# Mutations in a minibinder against dihydroxyacetone kinase subunit L

Target, dihydroxyacetone kinase subunit L from Alphaproteobacteria: MDRETRKRLIVAVANRVIASADELTDLDRAIGDGDHGTNMRRGFEAVLAAADELSAKSLSESLKGLGTTLVMKVGGASGPLYGTLFMSLGKTLADEVSLEQVADAVAAAIDAVKARGKSEAGQKTMLDVFFPVLAVLREGGGDFPARLRAAARLAAENTVPMKAIRGRASFLGERSIGHMDPGARSSELIVDAVADVMEGCA

Starting design, a 72-residue minibinder: SRLRFPSEAFREAVKELFRIRLIYRLQGESKDAFVAAMRKQFKDLPPDERRIYERALEEVAENDVDDYIDFL

Computed backbone of the complex, before any changes:
Amino acid sequence: MDRETRKRLIVAVANRVIASADELTDLDRAIGDGDHGTNMRRGFEAVLAAADELSAKSLSESLKGLGTTLVMKVGGASGPLYGTLFMSLGKTLADEVSLEQVADAVAAAIDAVKARGKSEAGQKTMLDVFFPVLAVLREGGGDFPARLRAAARLAAENTVPMKAIRGRASFLGERSIGHMDPGARSSELIVDAVADVMEGCA
Amino acid sequence: SRLRFPSEAFREAVKELFRIRLIYRLQGESKDAFVAAMRKQFKDLPPDERRIYERALEEVAENDVDDYIDFL
């Protein structure tokens, strides 16, 4: 993976999350503190400002740097969780990527986020997007970017009927049902941006 | 007022040091390396602020970083 592609990925992800910050905050207002979008914008604005510097590094070091930036700049639990996700990807991915290596890296990142957040599938979190995304990565095949988007979108929608078990939303109990998880939506946006770059649309 | 300031300032210092501790852990650095680096930085702080950060460092160093995710 060359520097231009690393930069396109970093910029596409950052811009997509920043552009959706108000939507993410509105989702978070329903079941949380109402600051997820504000927190994510702050973190990804810092990522965007560093995009030239990050992309000048290997894919491994770019992802690790993205991870440390998110730990420091994204407020709430999302900073540590997204930071752990990207740091794990950086530990497992090199510039010469294959679909199998990406799938293995996402599987390792899922395990790291599970441990950090003390969470599992079905608990109304970002993990609920990454498990179906991993399944698509493992399956491979044609129309791959579109299948990634579809899996991430369906997974985010499938959080709507879930009862929150973790985080601030868990204090709502049954009242958390009927609202999309903001962390699942932000994870979907990241997947969408990656799929856009894969199709040459970003 | 002292009780209020240590409580709020202590909480914020713990959050900040927890984030830095997590970065050290994610980078594979030891707890001792984290503690040493923080103590070096604290030497430049005003005495009242230094006391708060040294207490917060003790708290962060004695606990599992994973227990503090929801605290943030």

The site combined a largely nonpolar helical surface, including target V71, M72, A77, P80 and M87, with the basic residues K91, R116 and K118. Binder helix 1 met it through R19, I20, L22, I23 and L26. From helix 4, D66 and D67 formed salt bridges with target R116 and K118, while I69 and the C-terminal L72 lay against target P80. Both chains have a position 72, so target residues are labelled as such throughout.

All structures and binding outcomes here were predicted computationally, and none was measured experimentally.

## Trial 1: R21E

R21E, in helix 1, gave a much higher predicted affinity than the starting design. Neither arginine nor glutamate made a stable contact with the target, and binder L72 loosened from target G76 and P80, so the contacts did not explain the gain. Reversing the charge may have suited the basic site or stabilized the binder's own fold. This variant became the working design.

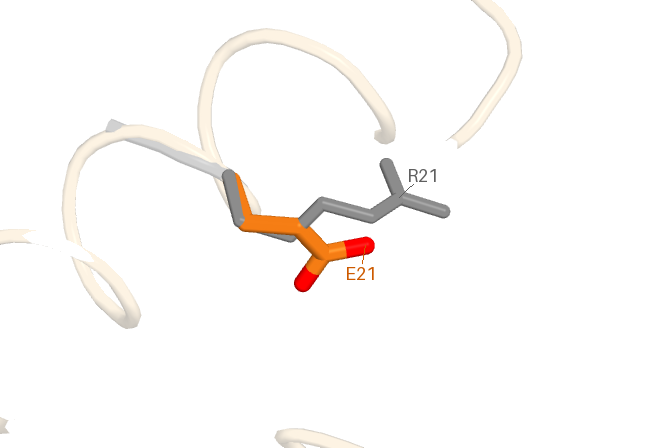
Close-up of R21E, with the old side chain gray and the new one orange; target residues, blue in close-ups, are too distant to appear. These views use one predicted model apiece and draw its polar contacts as dashes; some don't hold up in repeat predictions, and the text doesn't count them.

## Trial 2: L22F

With L22F, predicted affinity was much lower than for the working design. Phenylalanine met the same target residues from helix 1 as leucine had: V71, P80 and R116. In helix 4, however, D67 lost its salt bridge to target K118, and D66 and I69 stopped packing against target R116 and A77, respectively. The bulkier ring may have wedged that helix away. Leucine was retained.

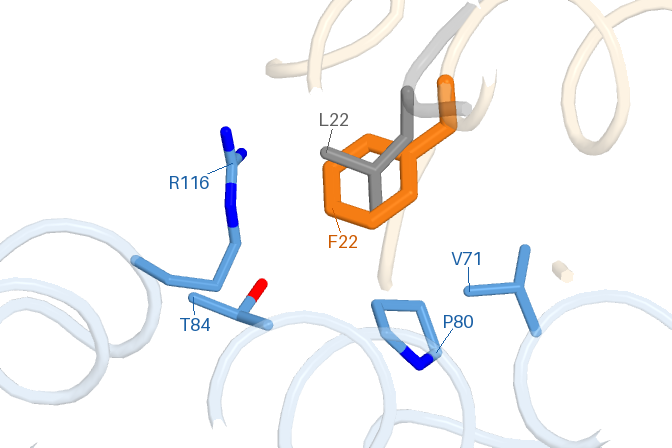
L22F with target V71, P80, T84 and R116.

## Trial 3: I69Y and D70Y

The helix 4 mutations I69Y and D70Y lowered predicted affinity sharply. Y69 kept isoleucine's contacts with target A77 and P80, reached target L81 and hydrogen-bonded to the backbone of target G117, but left target R116. Where D70 had only grazed the surface, the Y70 backbone formed a hydrogen bond with target R168. Aromatic bulk or the lost negative charge may have outweighed these additions, although the two mutations could not be judged separately. Both were discarded.

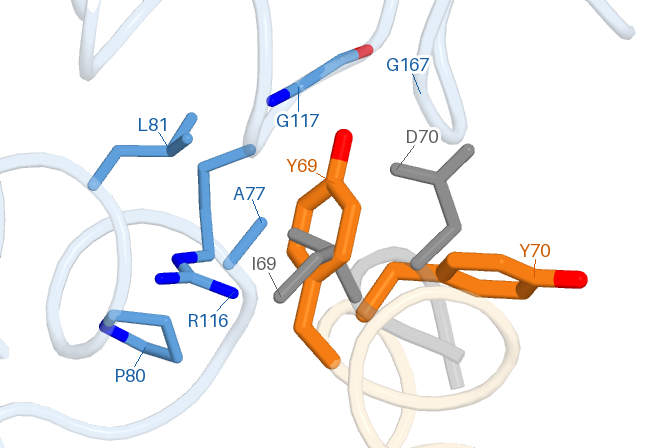
I69Y and D70Y with target A77, P80, L81, R116, G117 and G167.

## Trial 4: L72M

Predicted affinity was higher after L72M at the binder's C terminus. In the working design, leucine had only brushed target G76 and P80, whereas methionine settled against that proline. Its longer, flexible side chain probably reached the nonpolar ring more easily. L72M joined the working design.

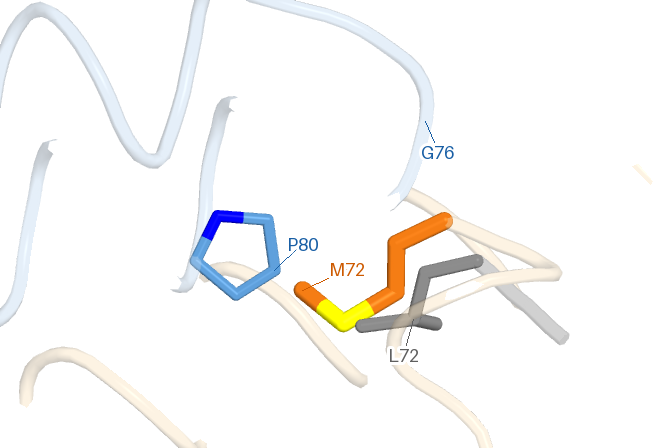
L72M with target G76 and P80.

## Trial 5: F10A and E29K

Together, F10A in helix 1 and E29K in the following loop raised predicted affinity. Neither position engaged the target consistently before or after, and binder R19 lost its hydrogen bond to the backbone of target V71. The contacts therefore offered no explanation, and neither mutation could be credited alone. Both were carried forward.

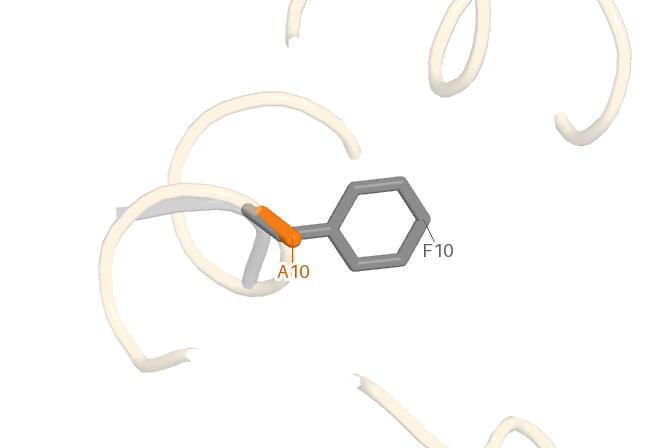
F10A, with no target residue near enough to be drawn.

## Trial 6: R19W

R19W, in helix 1, led to far lower predicted affinity. Arginine had lain across target V71 and M72, but the tryptophan variant could not be placed reliably on the target. A rigid ring may be a poor substitute for a flexible, charged chain here, even beside nonpolar residues. The working design kept R19.

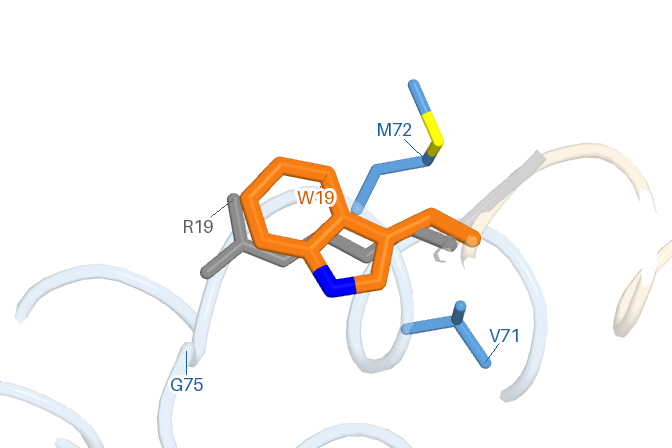
R19W with target V71, M72 and G75.

## Trial 7: D70H and M72D

Combining D70H and M72D near the binder's C terminus made predicted affinity much lower. Histidine rested against target A77 and G167, which D70 had only skimmed. Aspartate at position 72 gave up methionine's contact with target P80, and binder I69 no longer packed against target A77. Replacing a nonpolar contact with a short, charged group plausibly contributed, though D70H may also have been costly. Neither was kept.

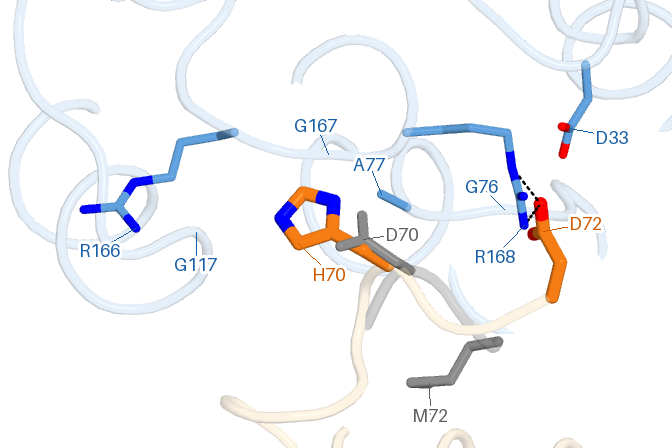
D70H and M72D with nearby target residues, including G76, A77, G167 and R168.

## Trial 8: I69D and M72T

Predicted affinity fell steeply with the binder mutations I69D and M72T. I69 had nestled among target A77, P80, L81 and R116, sharing a backbone hydrogen bond with the alanine; aspartate maintained none of this. T72 contacted target A77 instead of P80, and the salt bridge from binder D67 to target K118 disappeared. Helix 4 appeared to have lost a hydrophobic anchor, although each mutation's share was unresolved. The pair was dropped.

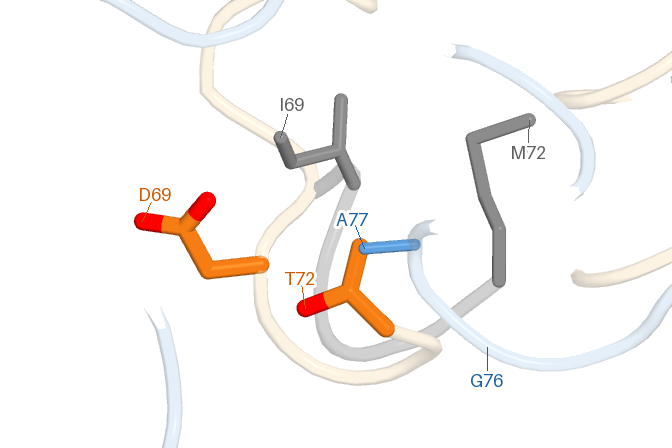
I69D and M72T with target G76 and A77, the old binder superimposed on the new pose.

## Trial 9: R19Q

The R19Q variant had a much lower predicted affinity. Glutamine preserved arginine's packing against target V71 and M72 and added a hydrogen bond to the valine's backbone. Elsewhere, a backbone hydrogen bond formed between binder M72 and target G76, while that between binder I69 and target A77 was lost. These exchanges did not readily account for so large a drop, suggesting that the positive charge mattered. Arginine stayed.

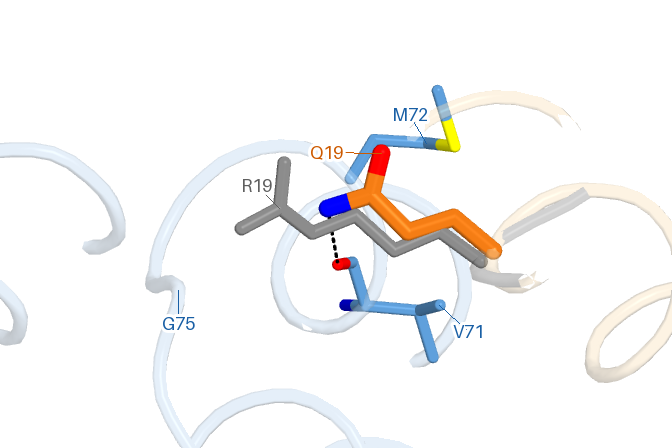
R19Q with target V71, M72 and G75.

## Trial 10: L22Q

L22Q lowered predicted affinity by a large margin. Glutamine occupied leucine's place against target V71, P80 and R116 and hydrogen-bonded to that arginine. However, binder R19 and D66 lost packing against target V71 and R116, respectively, and I69 lost its backbone bond to target A77. The new hydrogen bond probably did not repay the cost of burying a polar amide beside valine and proline. The mutation was set aside.

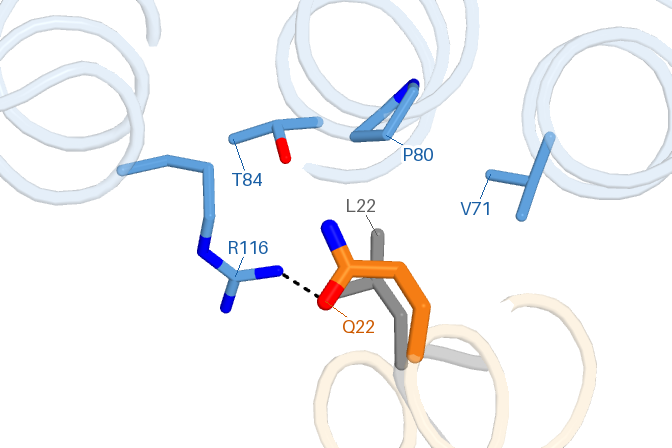
L22Q with target V71, P80, T84 and R116.

## Trial 11: R19K

R19K left predicted affinity essentially unchanged. Like arginine, lysine lay along target V71 and M72, and it also hydrogen-bonded to the methionine's backbone. Set beside the glutamine and tryptophan results, this suggested a preference for a long, flexible, positively charged side chain, although no salt bridge explained the role of the charge. With no clear gain, the working design retained R19.

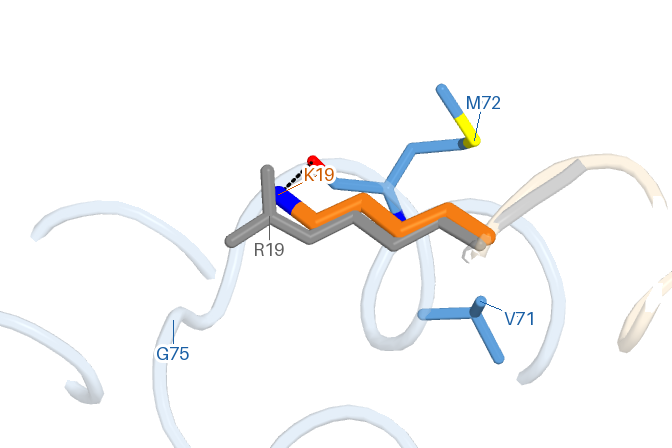
R19K with target V71, M72 and G75.

## Trial 12: I69F and M72N

When the binder carried I69F and M72N, predicted affinity was far lower. Of isoleucine's partners, phenylalanine kept only target P80, while asparagine lost methionine's hold on that proline and found no lasting replacement. Binder D67 also separated from target K118. The pattern resembled trial 8 and hinted that shape mattered at position 69 as well as hydrophobicity, but M72N alone could have caused the drop. Neither mutation was adopted.

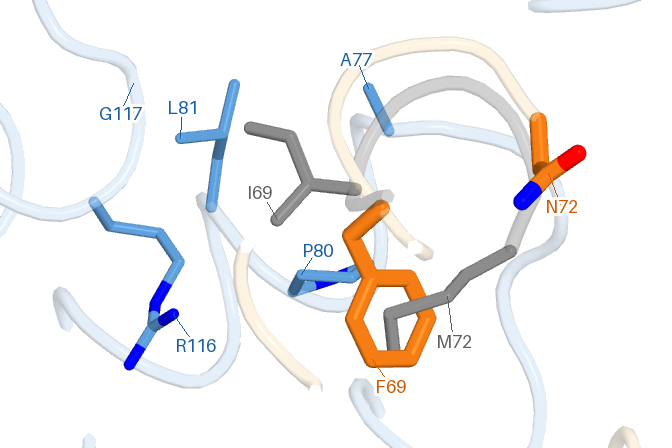
I69F and M72N with target A77, P80, L81, R116 and G117.

## Trial 13: R19F

Much lower predicted affinity followed R19F. Whereas arginine had rested on target V71 and M72, the variant's position on the target was too uncertain for contacts to be assigned. Together with R19W, this implied that an uncharged aromatic ring could not replace a flexible basic side chain here. The working design was unchanged.

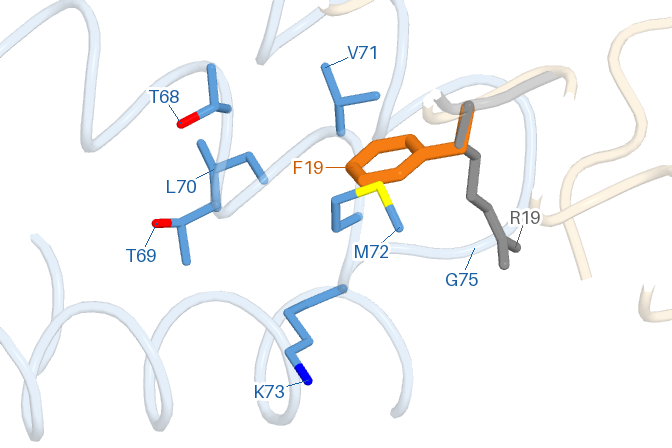
R19F superimposed on the earlier design's pose, with target residues including T68, V71, M72 and G75.

## Trial 14: I23Y and L26F

The helix 1 pair I23Y and L26F gave lower predicted affinity. Tyrosine retained isoleucine's contacts with target T68, V71 and M72. Phenylalanine spread beyond target T84 and M87 to G67, T68, V71 and G83, but its backbone no longer hydrogen-bonded to target K91. Binder R19 also came away from target V71 and M72. One or both rings may have gained surface by displacing their neighbours. The pair was not carried forward.

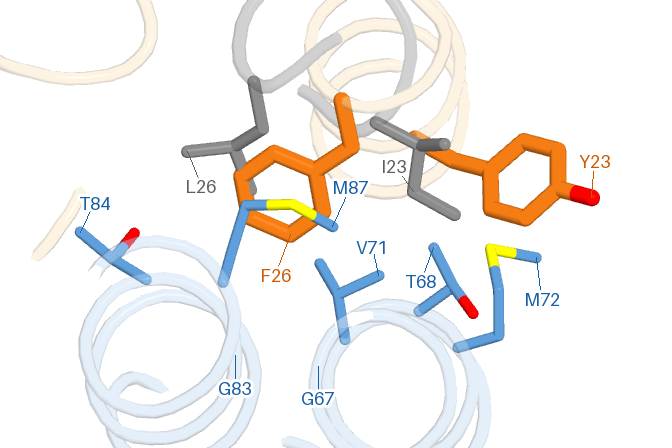
I23Y and L26F with target G67, T68, V71, M72, G83, T84 and M87.

## Trial 15: M72S

M72S in the binder reduced predicted affinity greatly. Unlike methionine on target P80, serine found no stable partner, and binder I69 lost its backbone hydrogen bond to target A77. A new salt bridge from binder D70 to target R168 did not compensate. This single mutation supported the need for a long, nonpolar terminal residue, whose removal could also have explained much of trials 7, 8 and 12. Methionine was retained.

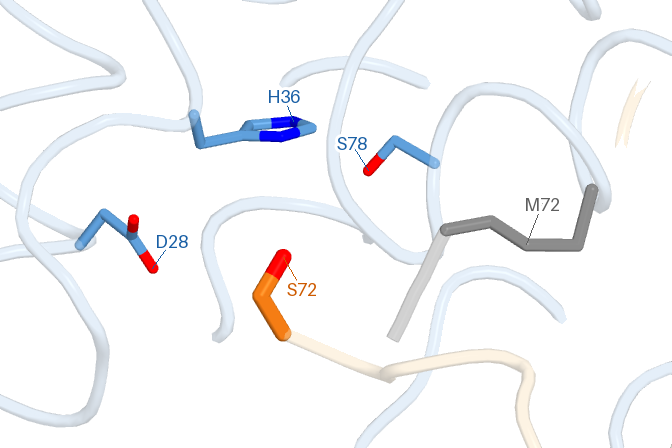
M72S with target D28, H36 and S78, the old binder superimposed on the new pose.

## Trial 16: R25Y and D70N

With R25Y in helix 1 and D70N in helix 4, predicted affinity was lower. Tyrosine removed a positive charge from beside target R116 but made no persistent contact itself. Asparagine, like aspartate, only skirted target G76, A77, G167 and R168. The contacts left the decline unexplained, although losing an acid near target R168 may have outweighed any relief of repulsion. Both mutations were discarded.

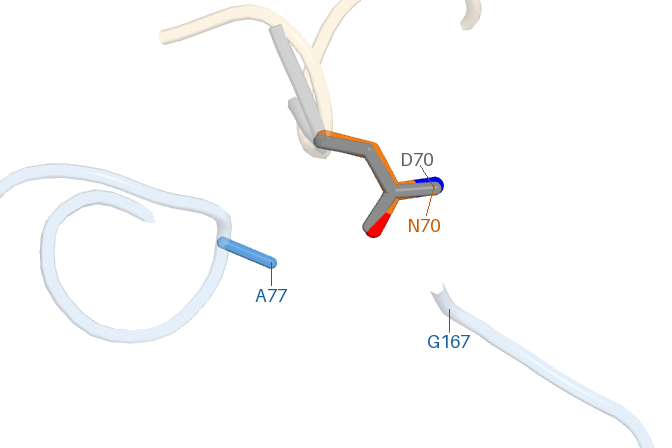
D70N with target A77 and G167.

## The design with F10A, R21E, E29K and L72M

The best design was the one reached in trial 5. It carried F10A, R21E, E29K and L72M, with a confidently modelled interface and a much higher predicted affinity than the starting design.

Final sequence: SRLRFPSEAAREAVKELFRIELIYRLQGKSKDAFVAAMRKQFKDLPPDERRIYERALEEVAENDVDDYIDFM

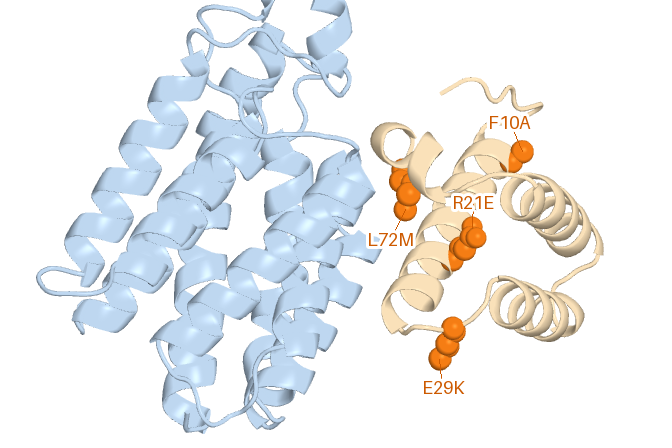
The final complex, with the target pale blue, the binder pale orange and the side chains that differ from the start shown as orange spheres.

## What the predictions favored for this target

The predictions favored aliphatic side chains over the target's nonpolar patch. In helix 1, leucine at position 22 outperformed both a larger ring and a polar amide against target V71, P80 and R116. Position 19 accepted arginine or lysine, but not glutamine, phenylalanine or tryptophan. I23 and L26 fared better than an aromatic pair, while I20 contacted target M72 but was never varied.

At the binder's C terminus, methionine at position 72 reached target P80 and was preferred to leucine and, strongly, to serine. I69 appeared to anchor helix 4, although it was only changed alongside other residues. The acids D66 and D67, also never varied, paired with target R116 and K118. Away from the interface, the predictions favored E21 and the combination of A10 and K29.

The changes to avoid were aromatic bulk in the helix 1 contact face, polar residues at positions 22 and 72, and loss of the basic side chain at position 19. Added contacts or hydrogen bonds were an unreliable guide, since several variants gained them yet had lower predicted affinity.